The binder, a nanobody, covers a largely helical patch on odorant binding protein 13 from Harmonia axyridis. This surface mixes hydrophobic and aromatic side chains with polar and charged ones.

Target sequence: MRYSLLFFLVMSSLSFCMADPKADWQKKRQKVQDTCQKNSKVDPKIVEDIKTNGQFHDPDKKVKDFFYCLEVYHEFIDLQGNLQLETVKKHLKAVGVSDEKINEVTKRCAIKDKVKDTSLMAVAYFQCYARHLPRDVLVI

Starting nanobody: QVQLQESGGGLVQPGGSLRLSCAASGDISSIFAVGWYRQSPGKQRELVATILRNGFTLHVYSVKGRFTISRENAKNAWYLQMNSLKPEDTGVYYCHADLDSGPDSWGQGTQVTVSS

Co-folded model of the target and the binder:
């Protein structure tokens, strides 16, 4: 019993001594999230609902601007709303998503028919990726 | 290593304008984003505006429509145009560079005072 707890603590310490891309990602995404909330004035209660559930009800302009800011800041989309596929794949690989899953999700979430509303494109990408990936690798 | 030097601060009346400049030297290609932060007396340093290397600009709500961040690539310089200045804009303005790797770089700051 005592050695089981000590073994767990040692394994946790060894994990922290190695490079930890997920922890680095969590720190970066929190910084970007804070910046983009200040920029968009999106309601913090709505942001918390998104972090918990990934749900949107007809995203308003503030929500669309928030996601546009997040995805442009991370360079996952360009200013015209085009997905930066190699940047996205590089990120997902760095945070531990398998090549097979990366290929599956990027194919499923490819959007052929772009709309003029680039901020709506940002929301559409997020919603698709959120259906297929764990929350800890997403922009929010 | 990136070095930043601010200029353009000063004393101005409410409603006035100032243009802050930030010149960068060193490893310019490593700069991911340049931003302006400000610090009012007794408060923490806060973001005002940032511009990413891809050209995306961000302005916090309190300065939208009044402040504009921009970049002049030929001079390795960034600017904050500050219009319709208010007393609450008073503070020390710092240029900040976020780099691809390594620690962030900060300028020494330039004072902006908005007072009648």
């Amino acid at each position: 019993m005592r050695y089981s707890l000590l073994f767990f603590l040692v394994m946790s310490s060894l994990s922290f001594c190695m490079a930890d891309p997920k922890a680095d990602w969590q720190k970066k995404r929190q910084k970007v999230q804070d910046t983009c909330q200040k920029n968009s004035k999106v309601d913090p209660k709505i942001v918390e609902d998104i972090k918990t559930n990934g749900q949107f009800h007809d995203p308003d302009k503030k929500v669309k601007d928030f996601f546009y800011c997040l995805e442009v800041y991370h360079e996952f989309i360009d200013l015209q709303g085009n997905l930066q596929l190699e940047t996205v794949k590089k990120h997902l690989k760095a945070v531990g998503v398998s090549d097979e899953k990366i290929n599956e999700v990027t194919k499923r979430c490819a959007i052929k028919d772009k709309v003029k509303d680039t901020s709506l494109m940002a929301v559409a990408y997020f919603q698709c990726y959120a259906r297929h990936l764990p929350r800890d690798v997403l922009v929010i | 290593q990136v070095q930043l030097q601010e200029s353009g601060g000063g004393l101005v009346q409410p409603g006035g304008s100032l243009r802050l400049s930030c010149a960068a030297s060193g490893d310019i290609s490593s700069i991911f984003a340049v931003g302006w932060y400000r610090q009012s007396p007794g408060k923490q340093r806060e973001l005002v505006a940032t511009i990413l290397r891809n050209g995306f600009t961000l302005h916090v709500y309190s300065v939208k429509g009044r402040f504009t961040i921009s970049r002049e690539n030929a001079k390795n310089a960034w600017y904050l145009q500050m219009n319709s200045l208010k007393p609450e804009d008073t503070g020390v303005y710092y240029c900040h560079a976020d780099l691809d790797s390594g620690p962030d770089s900060w300028g020494q700051g330039t004072q902006v005072t908005v007072s009648s």

Residues are numbered sequentially along each chain, not by an antibody scheme. All structures and binding effects here are computed, so experiments might show something different.

## Step 1: Positions 32 and 53

The binder's Phe32 rests against the target's Tyr73 and Glu75, and its Arg53 forms a salt bridge with that glutamate. Does mutating phenylalanine 32 to leucine and arginine 53 to isoleucine tend to improve or spoil binding?

Prediction: It tends to spoil it, and both mutations are dropped. The model finds no reliable pose. Losing the ring, the charge or both could be responsible.

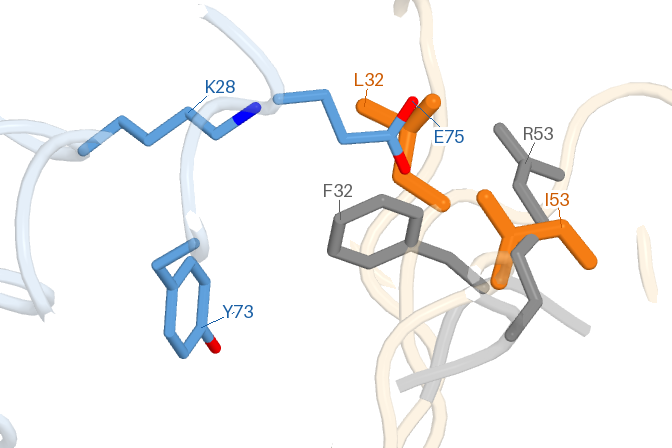
Phenylalanine 32 to leucine and arginine 53 to isoleucine, with old side chains gray, new ones orange, and the target's Lys28, Tyr73 and Glu75 blue. Only one of the repeated predictions is pictured each time, with dashes for its possible hydrogen bonds; a bond that most other predictions lack is treated as absent in the text.

## Step 2: Position 53

Would mutating only arginine 53 to asparagine, at the salt bridge with the target's Glu75, help or hurt the interaction?

Prediction: It would hurt, so arginine stays. Again no dependable pose emerges. Short, neutral asparagine probably cannot replace a long, positive partner for the glutamate.

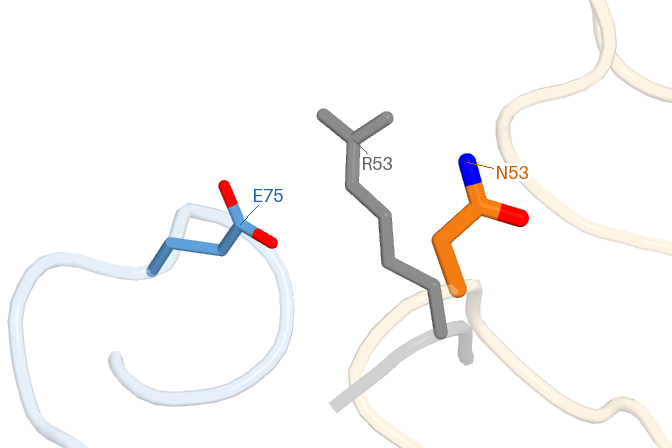
Arginine 53 to asparagine, with the target's Glu75.

## Step 3: Position 52

The binder's Leu52, in CDR2, lies against the target's Tyr73. Which tag fits leucine 52 to tryptophan: better, worse or tie?

Prediction: Worse, and leucine is kept. The binder's placement becomes uncertain, perhaps because the double ring is too bulky for the space beside Tyr73.

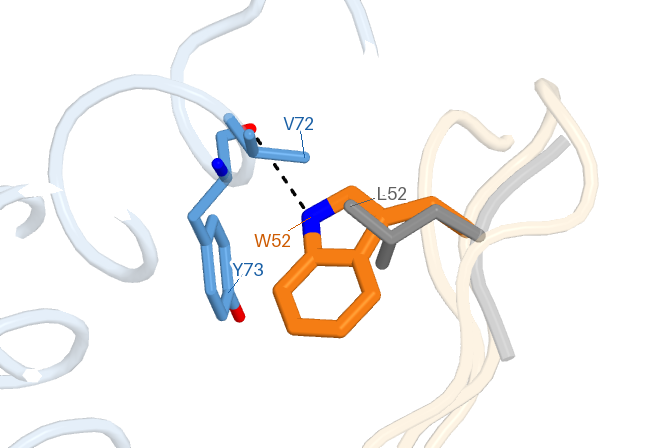
Leucine 52 to tryptophan, with the target's Val72 and Tyr73.

## Step 4: Position 54

The binder's Asn54 only grazes the target's Val72, Glu75 and Leu79. Is asparagine 54 to threonine likely to improve or spoil binding?

Prediction: It seems to do neither, and asparagine remains. Threonine brushes Glu75 and Leu79, so one marginal contact apparently replaces another.

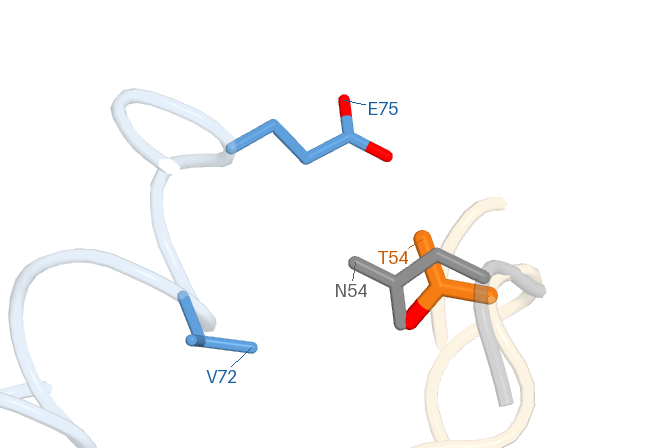
Asparagine 54 to threonine, with the target's Val72 and Glu75.

## Step 5: Position 56

The binder's Phe56 sits on a hydrophobic patch formed by the target's Tyr68, Cys69, Val72 and Leu79. Would phenylalanine 56 to leucine help or hurt?

Prediction: It would help, and this becomes the best design so far. Leucine meets Val72, Tyr73 and Leu79, while the binder's Asn54 gains a hydrogen bond to the backbone of Val72. In this design, the smaller side chain may let CDR2 settle differently.

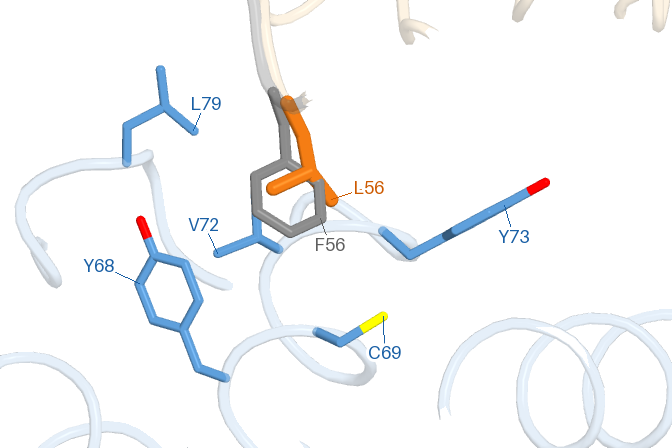
Phenylalanine 56 to leucine, with the target's Tyr68, Cys69, Val72, Tyr73 and Leu79.

## Step 6: Position 58

The binder's Leu58 touches the target's Asn39, Cys69 and Tyr73. Is leucine 58 to isoleucine better, worse or a tie?

Prediction: Better, and it is carried forward. Isoleucine keeps those contacts and adds the target's Thr35. Branching nearer the backbone plausibly suits the shape of this spot.

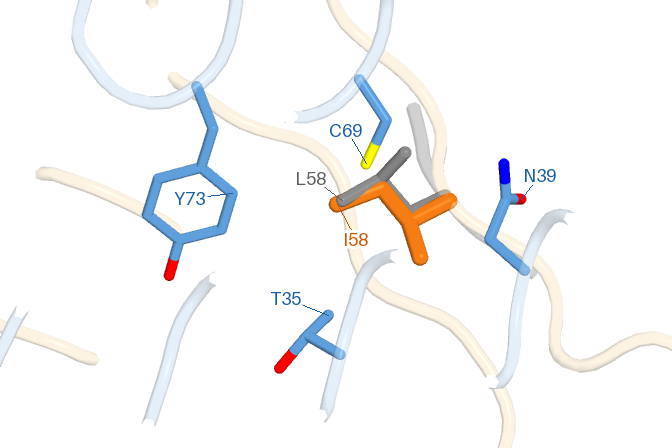
Leucine 58 to isoleucine, with the target's Thr35, Asn39, Cys69 and Tyr73.

## Step 7: Position 98

In CDR3, the binder's Asp98 forms a salt bridge with the target's Lys31. Does aspartate 98 to glutamate tend to improve or spoil binding?

Prediction: It improves it greatly, and Glu98 joins Leu56 and Ile58 in the best design so far. Glutamate retains the salt bridge and adds a hydrogen bond to the target's Tyr73. Its extra methylene probably lets the carboxylate reach both partners.

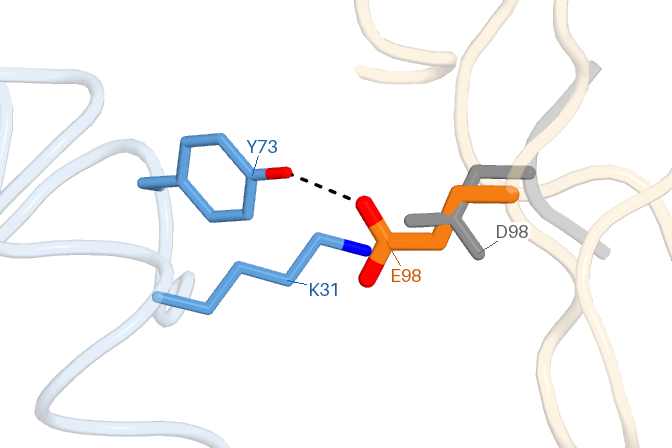
Aspartate 98 to glutamate, with the target's Lys31 and Tyr73.

## Step 8: Positions 32 and 58

The binder's Phe32 contacts the target's Tyr73 and Glu75, while its Ile58 contacts Thr35, Asn39, Cys69 and Tyr73. Would phenylalanine 32 to tyrosine plus isoleucine 58 to histidine help or hurt?

Prediction: The pair would hurt badly and is discarded. No convincing pose remains. Both mutations add polarity at packed positions, and this step alone cannot separate their effects.

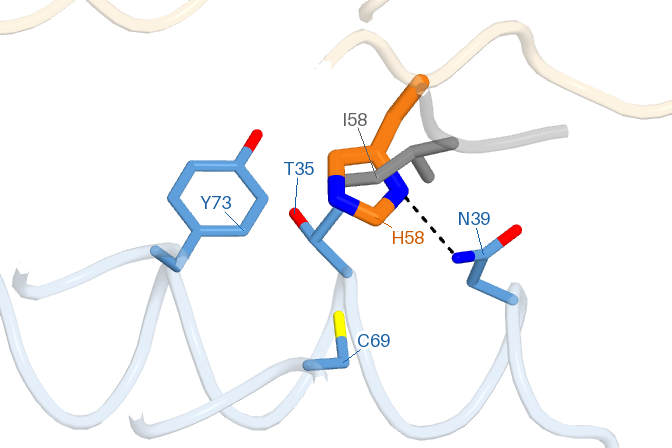
Isoleucine 58 to histidine, with the target's Thr35, Asn39, Cys69 and Tyr73.

## Step 9: Position 32

Mutating phenylalanine 32 to serine removes the CDR1 ring that lies on the target's Tyr73 and Glu75. Better, worse or tie?

Prediction: Worse, so phenylalanine stays. Serine makes no lasting contact, and the binder's Arg53 loses its salt bridge with Glu75. The ring may therefore help hold that charge pair in place.

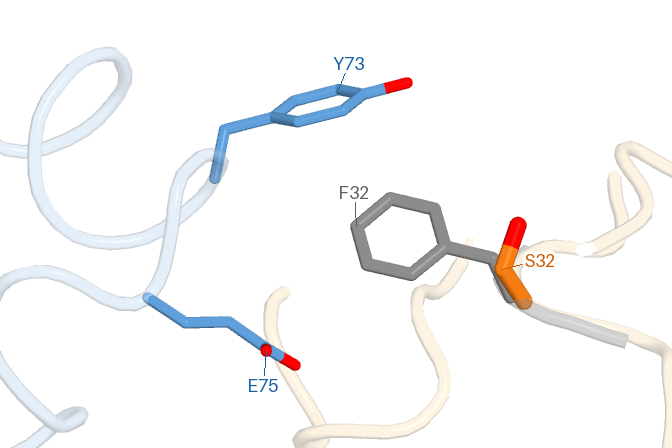
Phenylalanine 32 to serine, with the target's Tyr73 and Glu75.

## Step 10: Position 52

The binder's Leu52 still leans on the target's Tyr73. With Leu56, Ile58 and Glu98 now in the binder, would leucine 52 to tryptophan help or hurt?

Prediction: It would hurt severely, and leucine is retained. The model again cannot place the binder with confidence, which is consistent with limited room here.

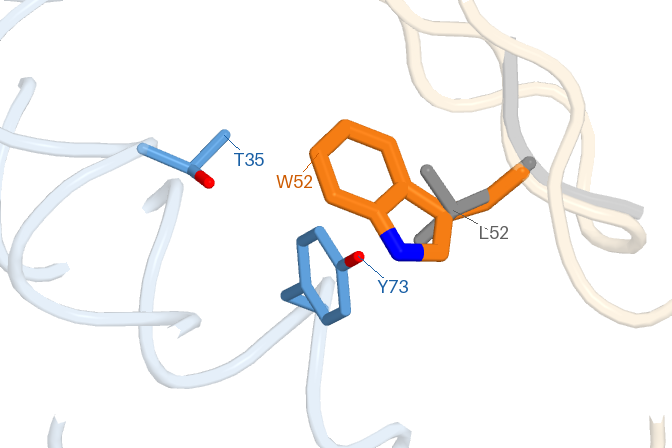
Leucine 52 to tryptophan, laid onto the earlier design's pose, with the target's Thr35 and Tyr73.

## Step 11: Position 56

The binder's Leu56 now touches the target's Tyr68, Val72, Tyr73 and Leu79. How should the reversal, leucine 56 to phenylalanine, be tagged: better, worse or tie?

Prediction: A tie, so leucine remains. Phenylalanine trades Tyr73 for Cys69, and the binder's Asn54 loses its hydrogen bond to Val72. Meanwhile, the binder's Leu47 and Glu98 gain packing against the target's Thr35 and Tyr73, respectively. These shifts may cancel, and leucine's earlier advantage appears to depend on the surrounding residues.

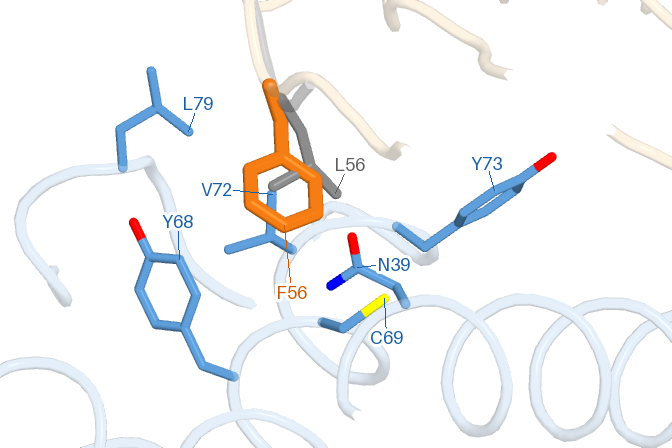
Leucine 56 to phenylalanine, with the target's Asn39, Tyr68, Cys69, Val72, Tyr73 and Leu79.

## Step 12: Positions 32 and 104

The binder's Phe32 lies on the target's Tyr73 and Glu75, whereas its Asp104, in CDR3, has no stable contact. Does phenylalanine 32 to tryptophan with aspartate 104 to leucine improve or spoil binding?

Prediction: It spoils it greatly, and neither is kept. Tryptophan touches only Glu75, and Leu104 finds no steady partner. The binder also loses the Arg53 salt bridge and the hydrogen bond from Glu98 to Tyr73. An oversized ring could explain this, but an indirect effect of Leu104 cannot be excluded.

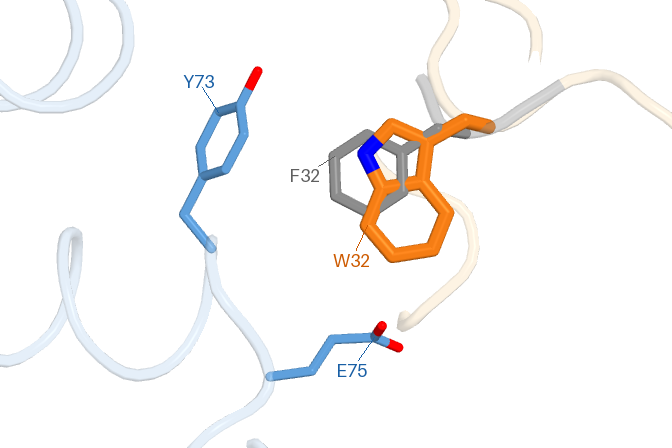
Phenylalanine 32 to tryptophan, with the target's Tyr73 and Glu75.

## Step 13: Position 32

Would phenylalanine 32 to valine, at the same contact with the target's Tyr73 and Glu75, help or hurt?

Prediction: It would hurt a great deal and is dropped. Valine has no consistent contact with the target. Hydrophobicity without the ring's reach seems insufficient.

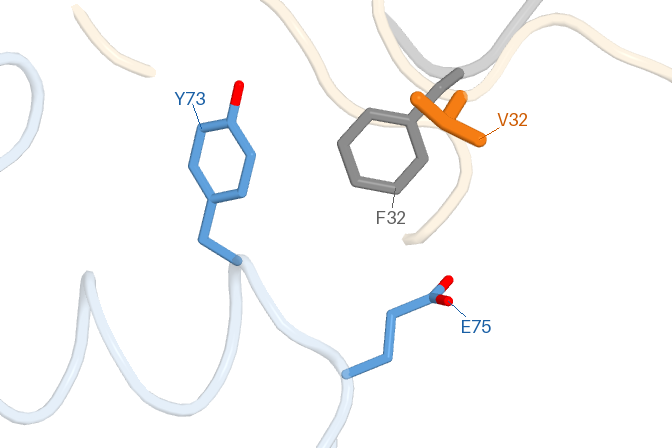
Phenylalanine 32 to valine, with the target's Tyr73 and Glu75.

## Step 14: Position 57

The binder's Thr57 just skims the target's Asn39. Does threonine 57 to histidine count as better, worse or a tie?

Prediction: A tie, and threonine stays. Histidine makes no persistent contact, although the binder's Leu47 gains one with the target's Thr35. The side chain at 57 probably contributes little.

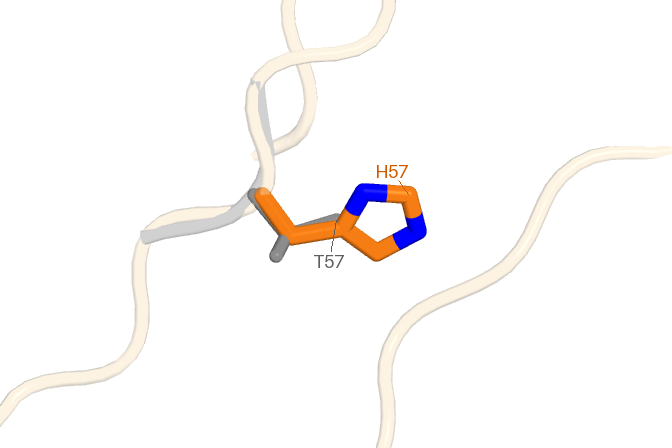
Threonine 57 to histidine, with no target residue near enough to be drawn.

## Step 15: Positions 52 and 98

The binder's Leu52 presses on the target's Tyr73, while its Glu98 bonds to Lys31 and Tyr73. Is leucine 52 to methionine with glutamate 98 to tryptophan likely to improve or spoil binding?

Prediction: It spoils it severely, and both are discarded. There is no trustworthy pose. Tryptophan cannot form the salt bridge, which is a plausible cause, though methionine may share the blame.

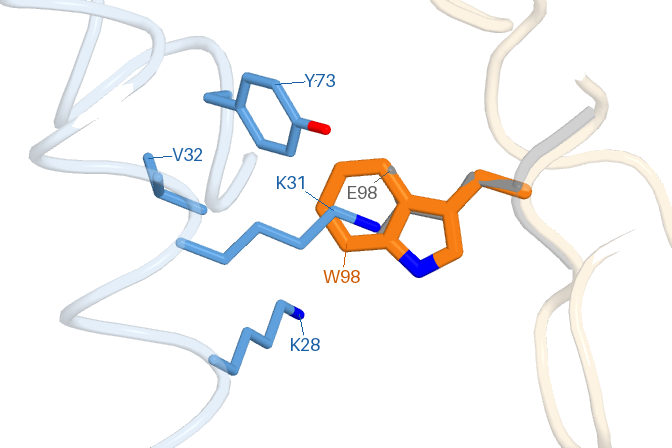
Glutamate 98 to tryptophan, laid onto the earlier design's pose, with the target's Lys28, Lys31, Val32 and Tyr73.

## Step 16: Positions 32 and 58

The binder's Phe32 still meets the target's Tyr73 and Glu75, and its Ile58 meets Thr35, Asn39, Cys69 and Tyr73. Would phenylalanine 32 to tyrosine plus isoleucine 58 to valine help or hurt?

Prediction: The pair would help, and both are carried forward. Tyrosine preserves the ring's contacts and adds hydrogen bonds to the target's Lys28 and the backbone of Tyr73. Valine touches only Thr35 and Asn39, and the binder's Leu47 gains contact with Thr35.

The new bonds may contribute, but neither mutation is tested alone. Since the step 8 variant differs only at position 58, histidine is the likely cause of that earlier loss.

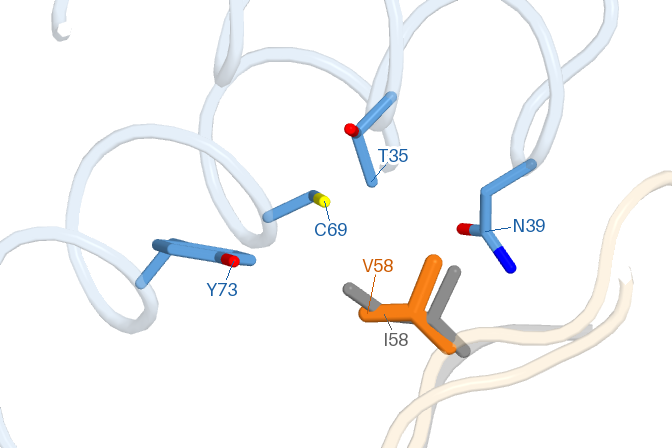
Isoleucine 58 to valine, with the target's Thr35, Asn39, Cys69 and Tyr73.

## Step 17: Position 33

The binder's Ala33, next to Tyr32, has no regular contact with the target. Is alanine 33 to proline better, worse or a tie?

Prediction: Far worse, so alanine stays. Proline only grazes the target's Tyr73. The binder's Tyr32 loses its hydrogen bond to the Tyr73 backbone and its contact with Glu75, and its Leu47 parts from Thr35. Proline's rigid backbone probably distorts CDR1.

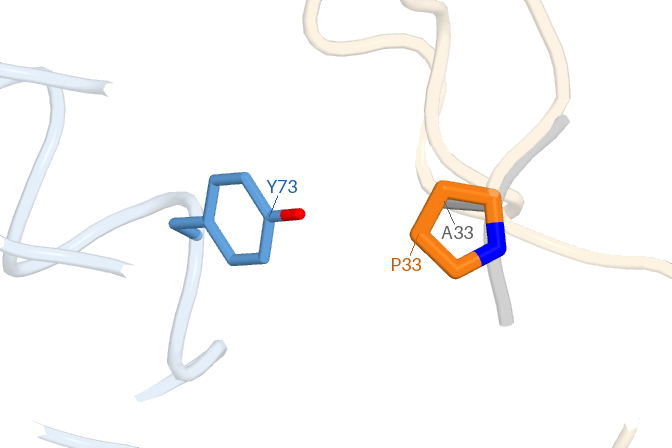
Alanine 33 to proline, with the target's Tyr73.

## What this target wants

The best design overall comes from step 16 and is predicted to bind far better than the start. It carries phenylalanine 32 to tyrosine, phenylalanine 56 to leucine, leucine 58 to valine and aspartate 98 to glutamate.

Final nanobody: QVQLQESGGGLVQPGGSLRLSCAASGDISSIYAVGWYRQSPGKQRELVATILRNGLTVHVYSVKGRFTISRENAKNAWYLQMNSLKPEDTGVYYCHAELDSGPDSWGQGTQVTVSS

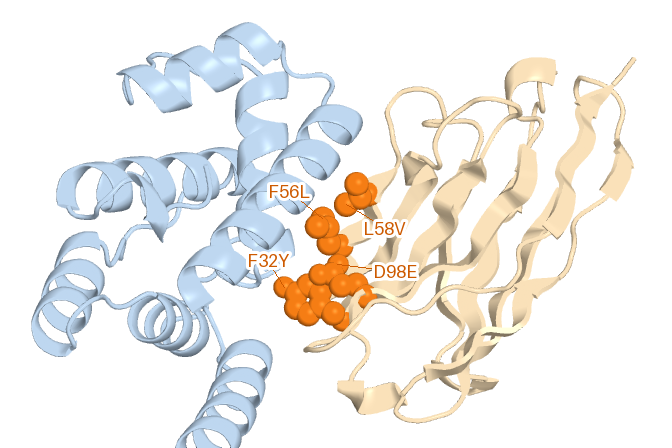
The final complex, with the target pale blue, the binder pale orange, and side chains that differ from the start as orange spheres.

The predictions favor a binder that surrounds the target's Tyr73 and pairs with the charges nearby. That means glutamate at binder position 98, reaching Lys31 and Tyr73, and arginine at 53 for Glu75. Position 32 does best with a single aromatic ring, with tyrosine offering extra hydrogen bonds. Hydrophobic side chains complete the fit: leucine at 52, leucine or phenylalanine at 56 depending on context, and isoleucine or valine at 58.

In the final model, the binder's Asn54 also bonds to the backbone of Val72. Its Leu47, His59, Val60, Tyr61 and Lys64 cover the target's Thr35, Lys38, Asn39 and Lys41, though no step tests these positions.

The predictions argue against serine or valine at binder position 32, proline at 33, tryptophan at 52, loss of the positive charge at 53, and histidine at 58. Tryptophan at 32 or 98 also looks unfavorable, though each appears only alongside another mutation.